# A minibinder against a Spirochaetota 8-oxo-dGTP diphosphatase

The starting design was an 88-residue minibinder that laid its sheet against 8-oxo-dGTP diphosphatase from Spirochaetota. All structures and binding changes here were computed, not measured.

Target sequence: MQRISTAGIARRGSKYLLALRKPGTSIGESWEFPGGKARFGEPPEEALKREFFEEFQIHILVGRMIFHGSFSNRGTDYELQAFDIKILGDGFTLAEHQKIGWFTLDEMIRLSMADSDRSILEFLRNKPVTI

Starting binder: GLRLNINVYKDYVYFWIYDEDEKKQYTVYIPKSEVPKEVIEKAEKGDLELAEKFARELVSGAIKPEGMKRTVAVPTEEELKELKEEEQ

The predicted pose of the binder on its target:
Amino acid sequence: MQRISTAGIARRGSKYLLALRKPGTSIGESWEFPGGKARFGEPPEEALKREFFEEFQIHILVGRMIFHGSFSNRGTDYELQAFDIKILGDGFTLAEHQKIGWFTLDEMIRLSMADSDRSILEFLRNKPVTI
Amino acid sequence: GLRLNINVYKDYVYFWIYDEDEKKQYTVYIPKSEVPKEVIEKAEKGDLELAEKFARELVSGAIKPEGMKRTVAVPTEEELKELKEEEQ
């Protein structure tokens, strides 16, 4: 049973937006490219807009999908879809995250991140590597 | 009806397709060379009429591009309930 998970890739120069999840539900703090699961029948781009508004109370423009990959979690197959986004406005109100930050790709190497987010990082650092 | 998003990339075309009548969601990747040029040209100008026709043929199986990768999904009972409550 396949579902779609979305991630937004916002850039400021050489830096990218990440958000730090609130502690208490995992083994530690985890930085992520913000986004969320699309509802069944919801266009992924609309899901990403909705998630950014719910999580940060900001509007975004959703551009091209720059990365997609597959993963499974507890019996559900997900396709992760990462989109370029443009932030509209200038203030974040945090609901589900402790804080946000802007990081270069090199700075991200040292952050705690889930495997799916690391897959996006690897893509951004380089072209997909076939071995 | 059918809801559709199309994204055109260098080497492939991506379709997100939702069949509202059958409650089926499709993700489809097709090599760009296997999508009719006029579908791509019109879609890039914001005209999705040909893309919708093409998408219906993909879903029905009337066409099967050789390099197509397609995934189909159906709702859980909970999701079906949510769909019925959202729109009328």

Binder R3, W16, Y18 and Q25 covered the target stretch from F40 to P44, mostly loop, while binder P75, E79 and L83 also gathered around target F40. Binder Y9, Y14 and Y29 reached a patch including target M65, H68 and E79. Both chains had an R3 and an E79, and binder E79 formed a salt bridge with target R3.

Each step applied a set of swaps to the baseline, the best design so far.

## Around target F40 and its loop

Step 1 assessed K10R/E79D, whose predicted binding was far weaker than the baseline's. Binder K10 had no lasting contact, whereas binder E79 had met target R3 and F40. Aspartate keeps the charge with less reach, but the variant could not be placed reliably, leaving the cause open.

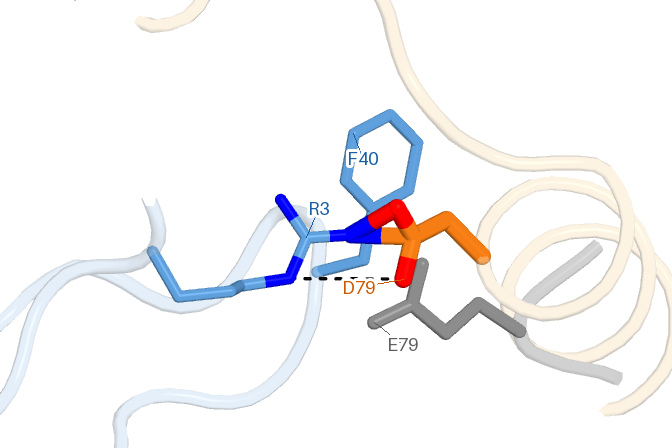
Binder E79D beside target R3 and F40, with the old side chain gray, the new one orange and target residues blue. In every panel, a dashed line is a polar contact in that particular model; a bond that most other predictions lack is treated as absent in the text.

Adopting W16F/V74E/L83I in step 2 was predicted to tighten the hold on the target. Binder F16 kept tryptophan's contacts with target G41 through P44 and added target I4, so the smaller ring may have fitted better. Binder E74 retained a backbone hydrogen bond to target R3, I83 only grazed target F40, and binder R3 gained a salt bridge to target E46. All three swaps entered the baseline.

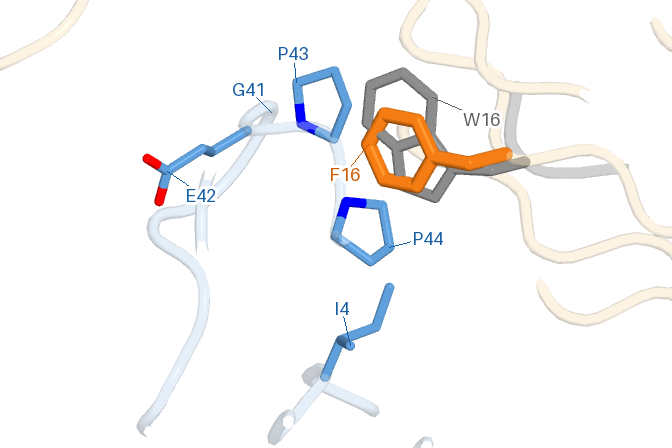
Binder W16F with target I4 and G41 through P44.

The T27S/A73Y/P75E mutant of step 3 was expected to bind less avidly than the baseline. Binder S27 and Y73 both gained hydrogen bonds to target E79, Y73 spread onto target Q2 through I4, and binder E75 stayed against target F40. However, binder R3 lost target P43 and E46, and binder N5 lost its bond to the target E45 backbone. Those losses perhaps outweighed the gains.

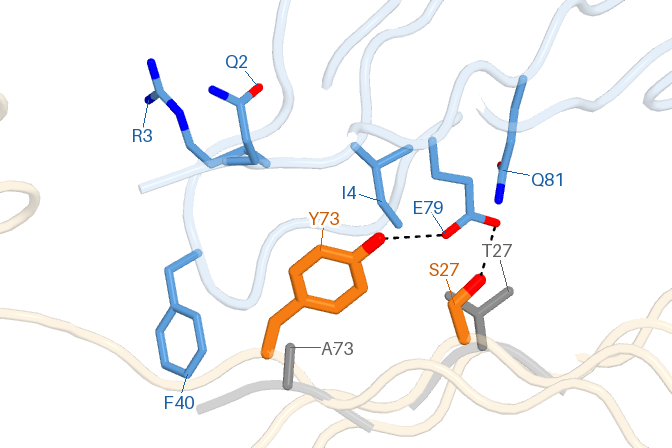
Binder A73Y and T27S with target Q2, R3, I4, F40, E79 and Q81.

In predicted binding, the Y14Q/A73Q variant of step 4 was improved. Binder position 14, on the second strand, traded target M65 and Q81 for a hydrogen bond to target E79. On the fourth strand, binder Q73 kept alanine's contact with target F40 and added hydrogen bonds to target R3 and the Q2 backbone. An amide can both donate and accept such bonds, which plausibly suited this polar edge, though neither swap was tested alone. Both were carried forward.

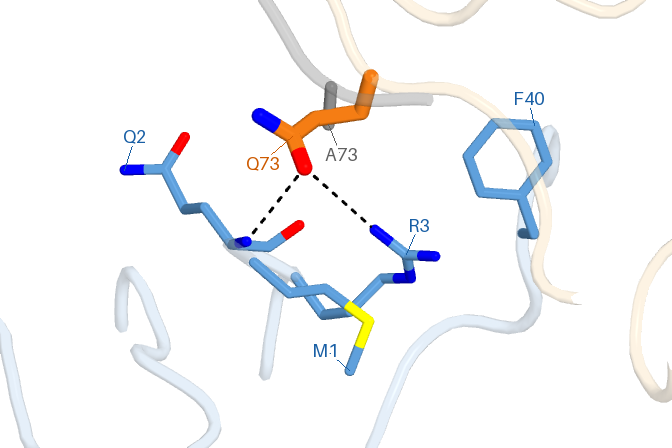
Binder A73Q with target M1, Q2, R3 and F40.

With Q25F/E79W/I83Y applied in step 5, modelled binding was greatly reduced, and no dependable arrangement emerged. Phenylalanine could not repeat binder Q25's hydrogen bond to the target G41 backbone, nor tryptophan the salt bridge to target R3. The new rings may also have crowded target F40.

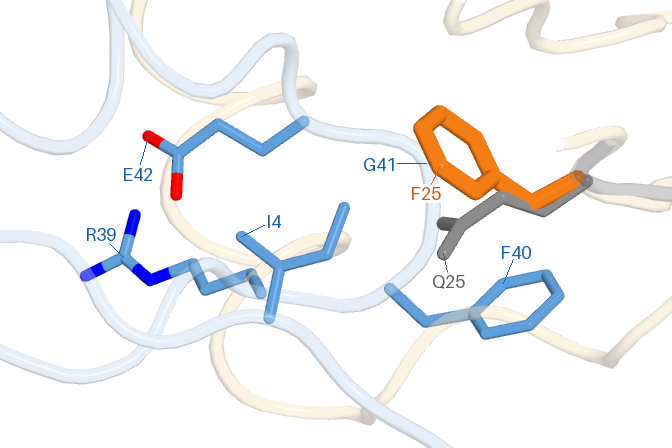
Binder Q25F, laid onto the earlier pose, with target I4 and R39 through E42.

## The binder's sheet

Step 6 examined Y18L/Y29P, and its computed binding fell far below the baseline's. Binder L18 kept target F40 but lost G41, while binder P29 touched target M65 in place of tyrosine's hydrogen bond to target E79. The binder shifted, and its R3 lost target P43 and E46. Proline lacks a backbone amide hydrogen and may have disturbed the third strand.

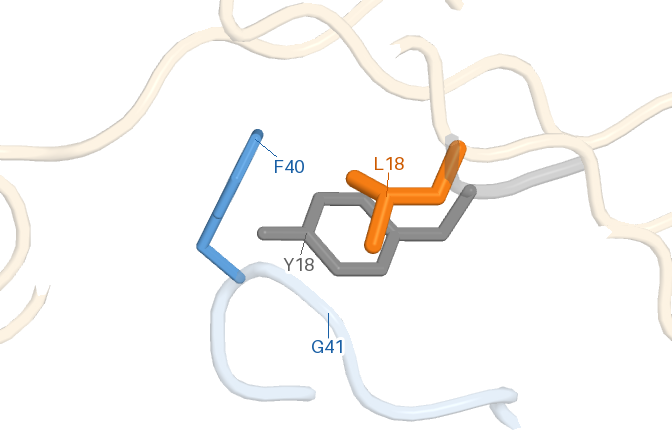
Binder Y18L with target F40 and G41.

Had R3P/L4A/F16I been adopted in step 7, the predicted hold would have been much weaker. The swaps removed the binder charge facing target E46, trimmed a leucine that brushed target P43, and took away the ring over target G41 through P44. The variant's placement was too uncertain to separate these effects.

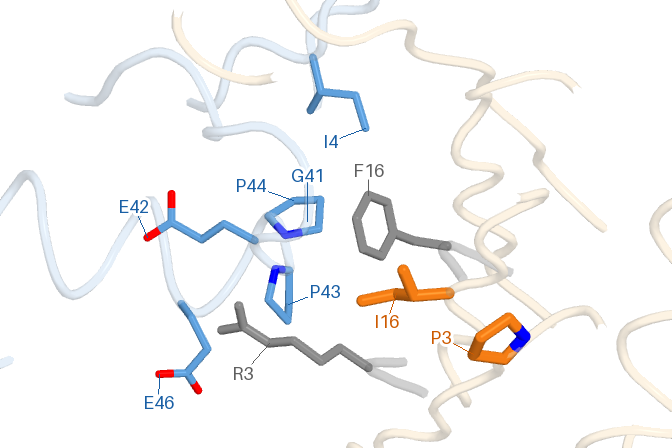
Binder F16I and R3P with target I4, G41 through P44, and E46.

The Q14I/F16Y/E86L mutant of step 8 was expected to bind far less avidly, and it found no convincing position. Isoleucine could not keep binder Q14's hydrogen bond to target E79, and tyrosine added a hydroxyl where binder F16 had lain against the target, possibly without a partner. Binder E86 had only skimmed target R39.

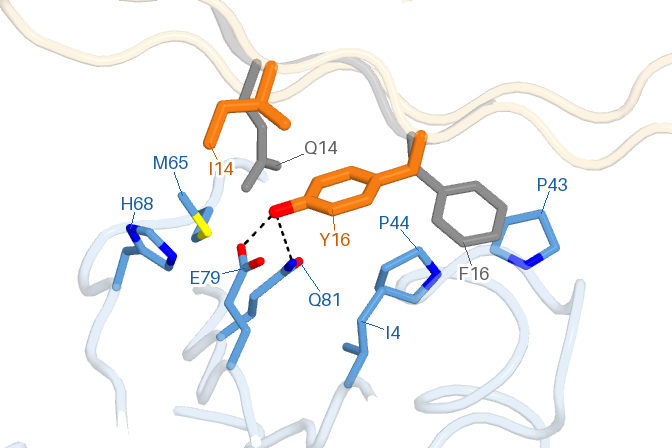
Binder F16Y and Q14I with target I4, P43, P44, M65, H68, E79 and Q81.

As for predicted binding, the Y18I/E79F variant of step 9 was severely impaired. Binder Y18 had covered target F40 and G41, and binder E79, on the third helix, had paired with target R3. Losing the ring, the charge or both could have mattered, but no trustworthy complex showed which.

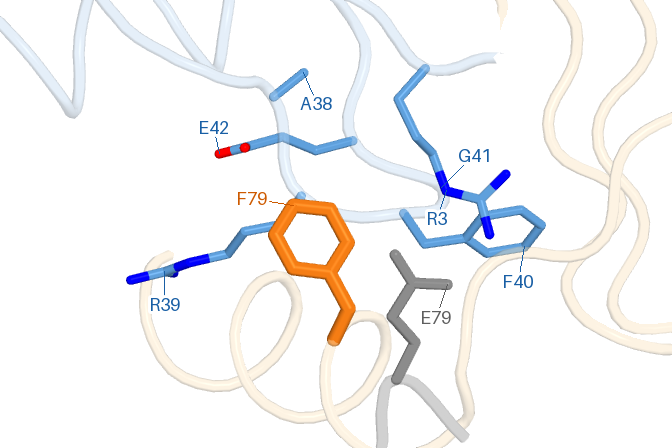
Binder E79F, laid onto the earlier pose, with target R3 and A38 through E42.

With R3S/L4V/Y18G in step 10, computed binding dropped sharply and the binder's placement became uncertain. Serine lacked binder R3's reach and charge toward target E46, and glycine left no side chain to cover target F40 and G41. Binder L4 had made little contact to lose.

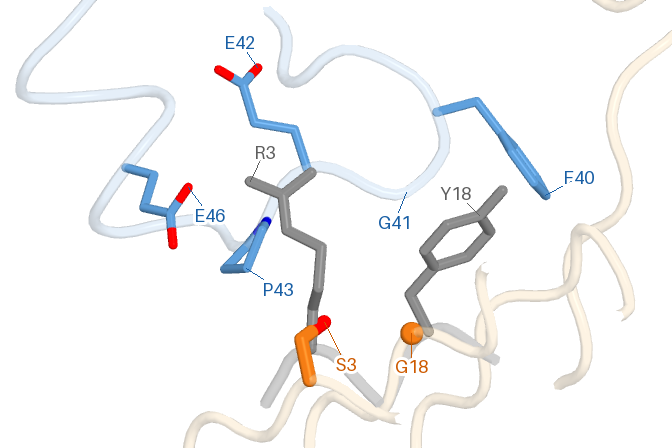
Binder R3S and Y18G, laid onto the earlier pose, with target F40 through P43 and E46.

Step 11 assessed N7S/F16R, whose modelled binding was much weaker than the baseline's. Binder N7 had rested against target M65, and serine was shorter. Arginine at binder position 16 brought a charge toward target I4, P43 and P44, probably a poor match for those nonpolar side chains, although the new contacts could not be established.

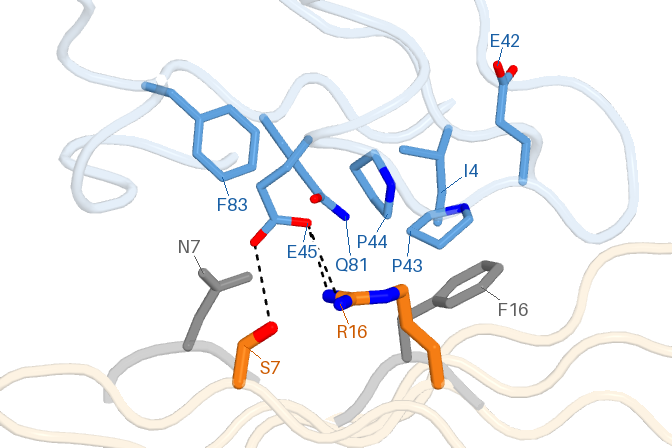
Binder F16R and N7S with target I4, E42 through E45, Q81 and F83.

Adopting F16Y/Y29W in step 12 was predicted to loosen the hold greatly, with no reliable fit. Tryptophan replaced the binder tyrosine bonded to target E79, and binder position 16 again gained a hydroxyl. This repeat cast suspicion on F16Y, though it never appeared alone.

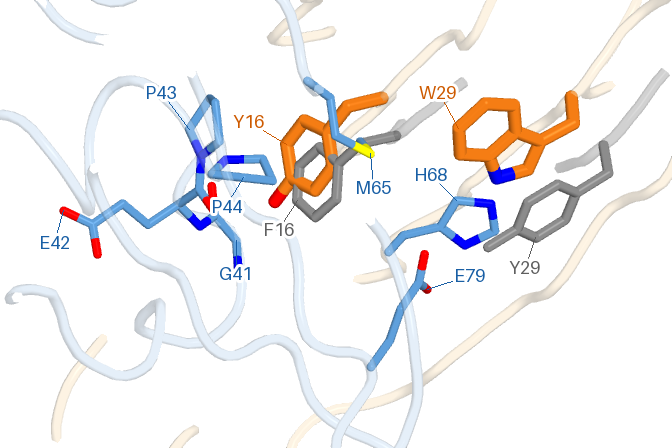
Binder F16Y and Y29W with target G41 through P44, M65, H68 and E79.

The Q14R/F16W mutant of step 13 was expected to bind much less avidly. Binder R14 gave up target E79 for a salt bridge to target E45 and contact with target M65 and F83. Binder W16 lost target I4, and binder R3 lost target P43 and E46. This undid gains from step 2, suggesting that the larger ring seated the sheet less well.

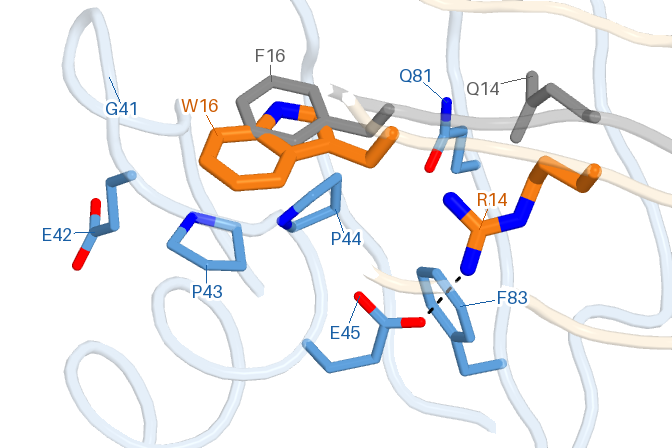
Binder F16W and Q14R with target G41 through E45, Q81 and F83.

## The binder's first hairpin and the flanking contacts

In computed binding, the Y12L/E79D variant of step 14 was heavily impaired. Binder L12 lost tyrosine's hydrogen bond to target H68. Binder D79 still reached target R3 and F40, yet binder Q73 and E74 lost their hydrogen bonds to that arginine. The shorter acid may have preserved the salt bridge at its neighbours' expense.

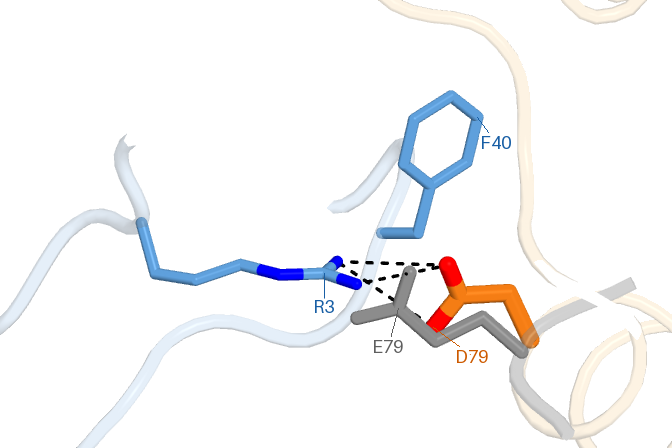
Binder E79D with target R3 and F40.

With K10G/R56K applied in step 15, predicted binding was enhanced. Neither binder position, 10 in a loop or 56 in the second helix, touched the target steadily before or after. Nearby, binder Y9 gained target I66 and F67, while binder Q14 lost its bond to target E79. Glycine may have eased the turn beside Y9, but the contacts did not settle the cause. Both swaps joined the baseline.

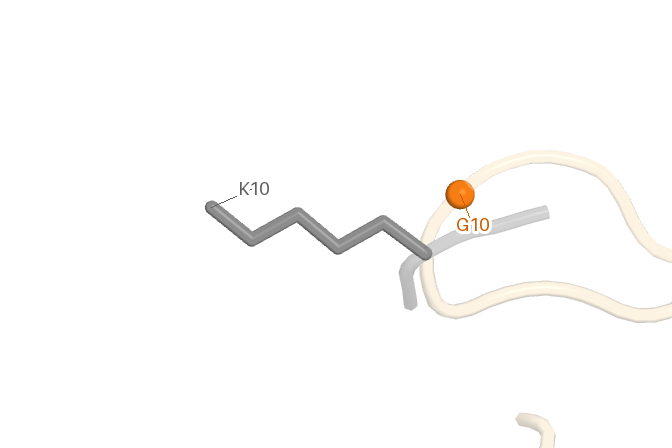
Binder K10G, with no target residue close enough to draw.

Step 16 examined Y9I/K24E/E74V, and its predicted binding was far weaker than the baseline's, with no clear placement. Binder Y9 had spanned target M65 through H68, a surface isoleucine probably could not cover. That seemed the likeliest cause, since binder K24 had no regular contact and valine at binder position 74 had earlier made the same backbone bond as glutamate.

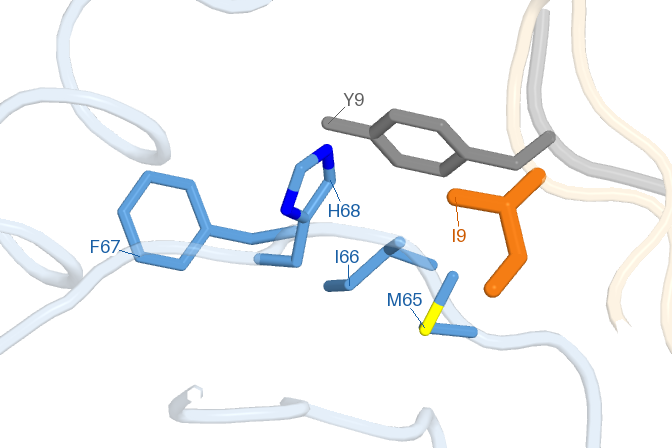
Binder Y9I, laid onto the earlier pose, with target M65 through H68.

Had R3V/N5Q/Q25N been adopted in step 17, the modelled hold would have been much looser. The original residues had gripped target F40, G41, P43, E45 and E46. The binder now sat differently: its V3 had no steady partner, its Q5 met target R11 and K86, and its N25 met target L61. Even the amide-for-amide swaps changed side-chain length, which may have mattered for bonds to the target backbone.

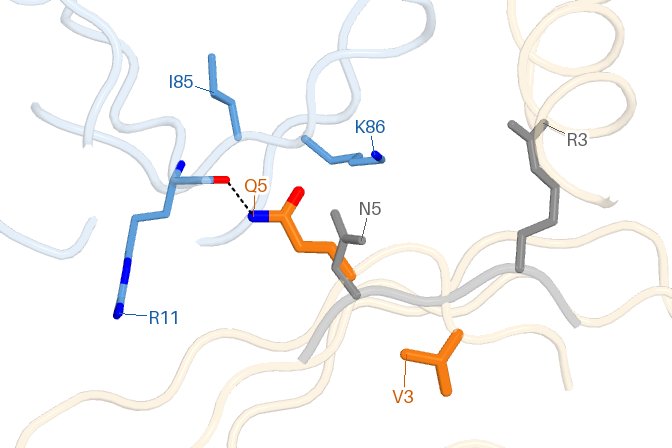
Binder N5Q and R3V, with the old binder laid onto the new pose, near target R11, I85 and K86.

## The whole interface

The best design came from step 15 and carried K10G/Y14Q/W16F/R56K/A73Q/V74E/L83I. It was predicted to bind far better than the start, through a confidently modelled interface.

Final binder: GLRLNINVYGDYVQFFIYDEDEKKQYTVYIPKSEVPKEVIEKAEKGDLELAEKFAKELVSGAIKPEGMKRTVQEPTEEELKEIKEEEQ

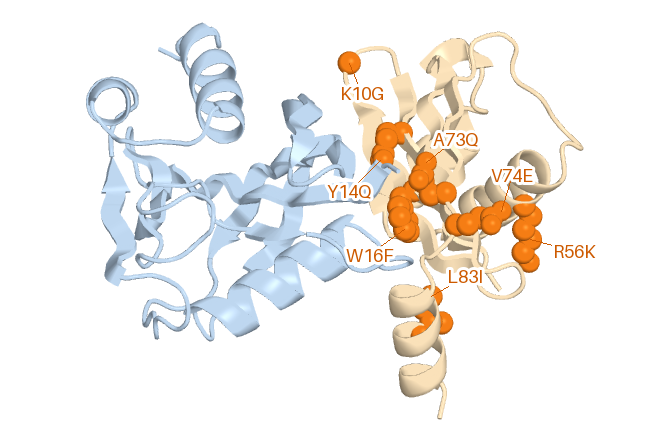
The final complex, with the target pale blue, the binder pale orange and side chains that differ from the start as orange spheres.

Because swaps always came in groups, preferences at single positions remained inferences. The predictions favored aromatic cover: binder F16 over target I4 and G41 through P44, binder Y18 against target F40, and binder Y9 along target M65 through H68, with glycine beside it.

Around those rings, they favored polar side chains of suitable reach. Binder R3 paired with target E46, and binder E79 with target R3. The amides of binder N5, Q25 and Q73 bonded to the target backbone, and binder Y29 to target E79. The predictions argued against shortening or neutralizing those charged anchors, putting proline in the strands, adding bulky rings around target F40, or replacing binder F16 with a larger, branched or more polar side chain.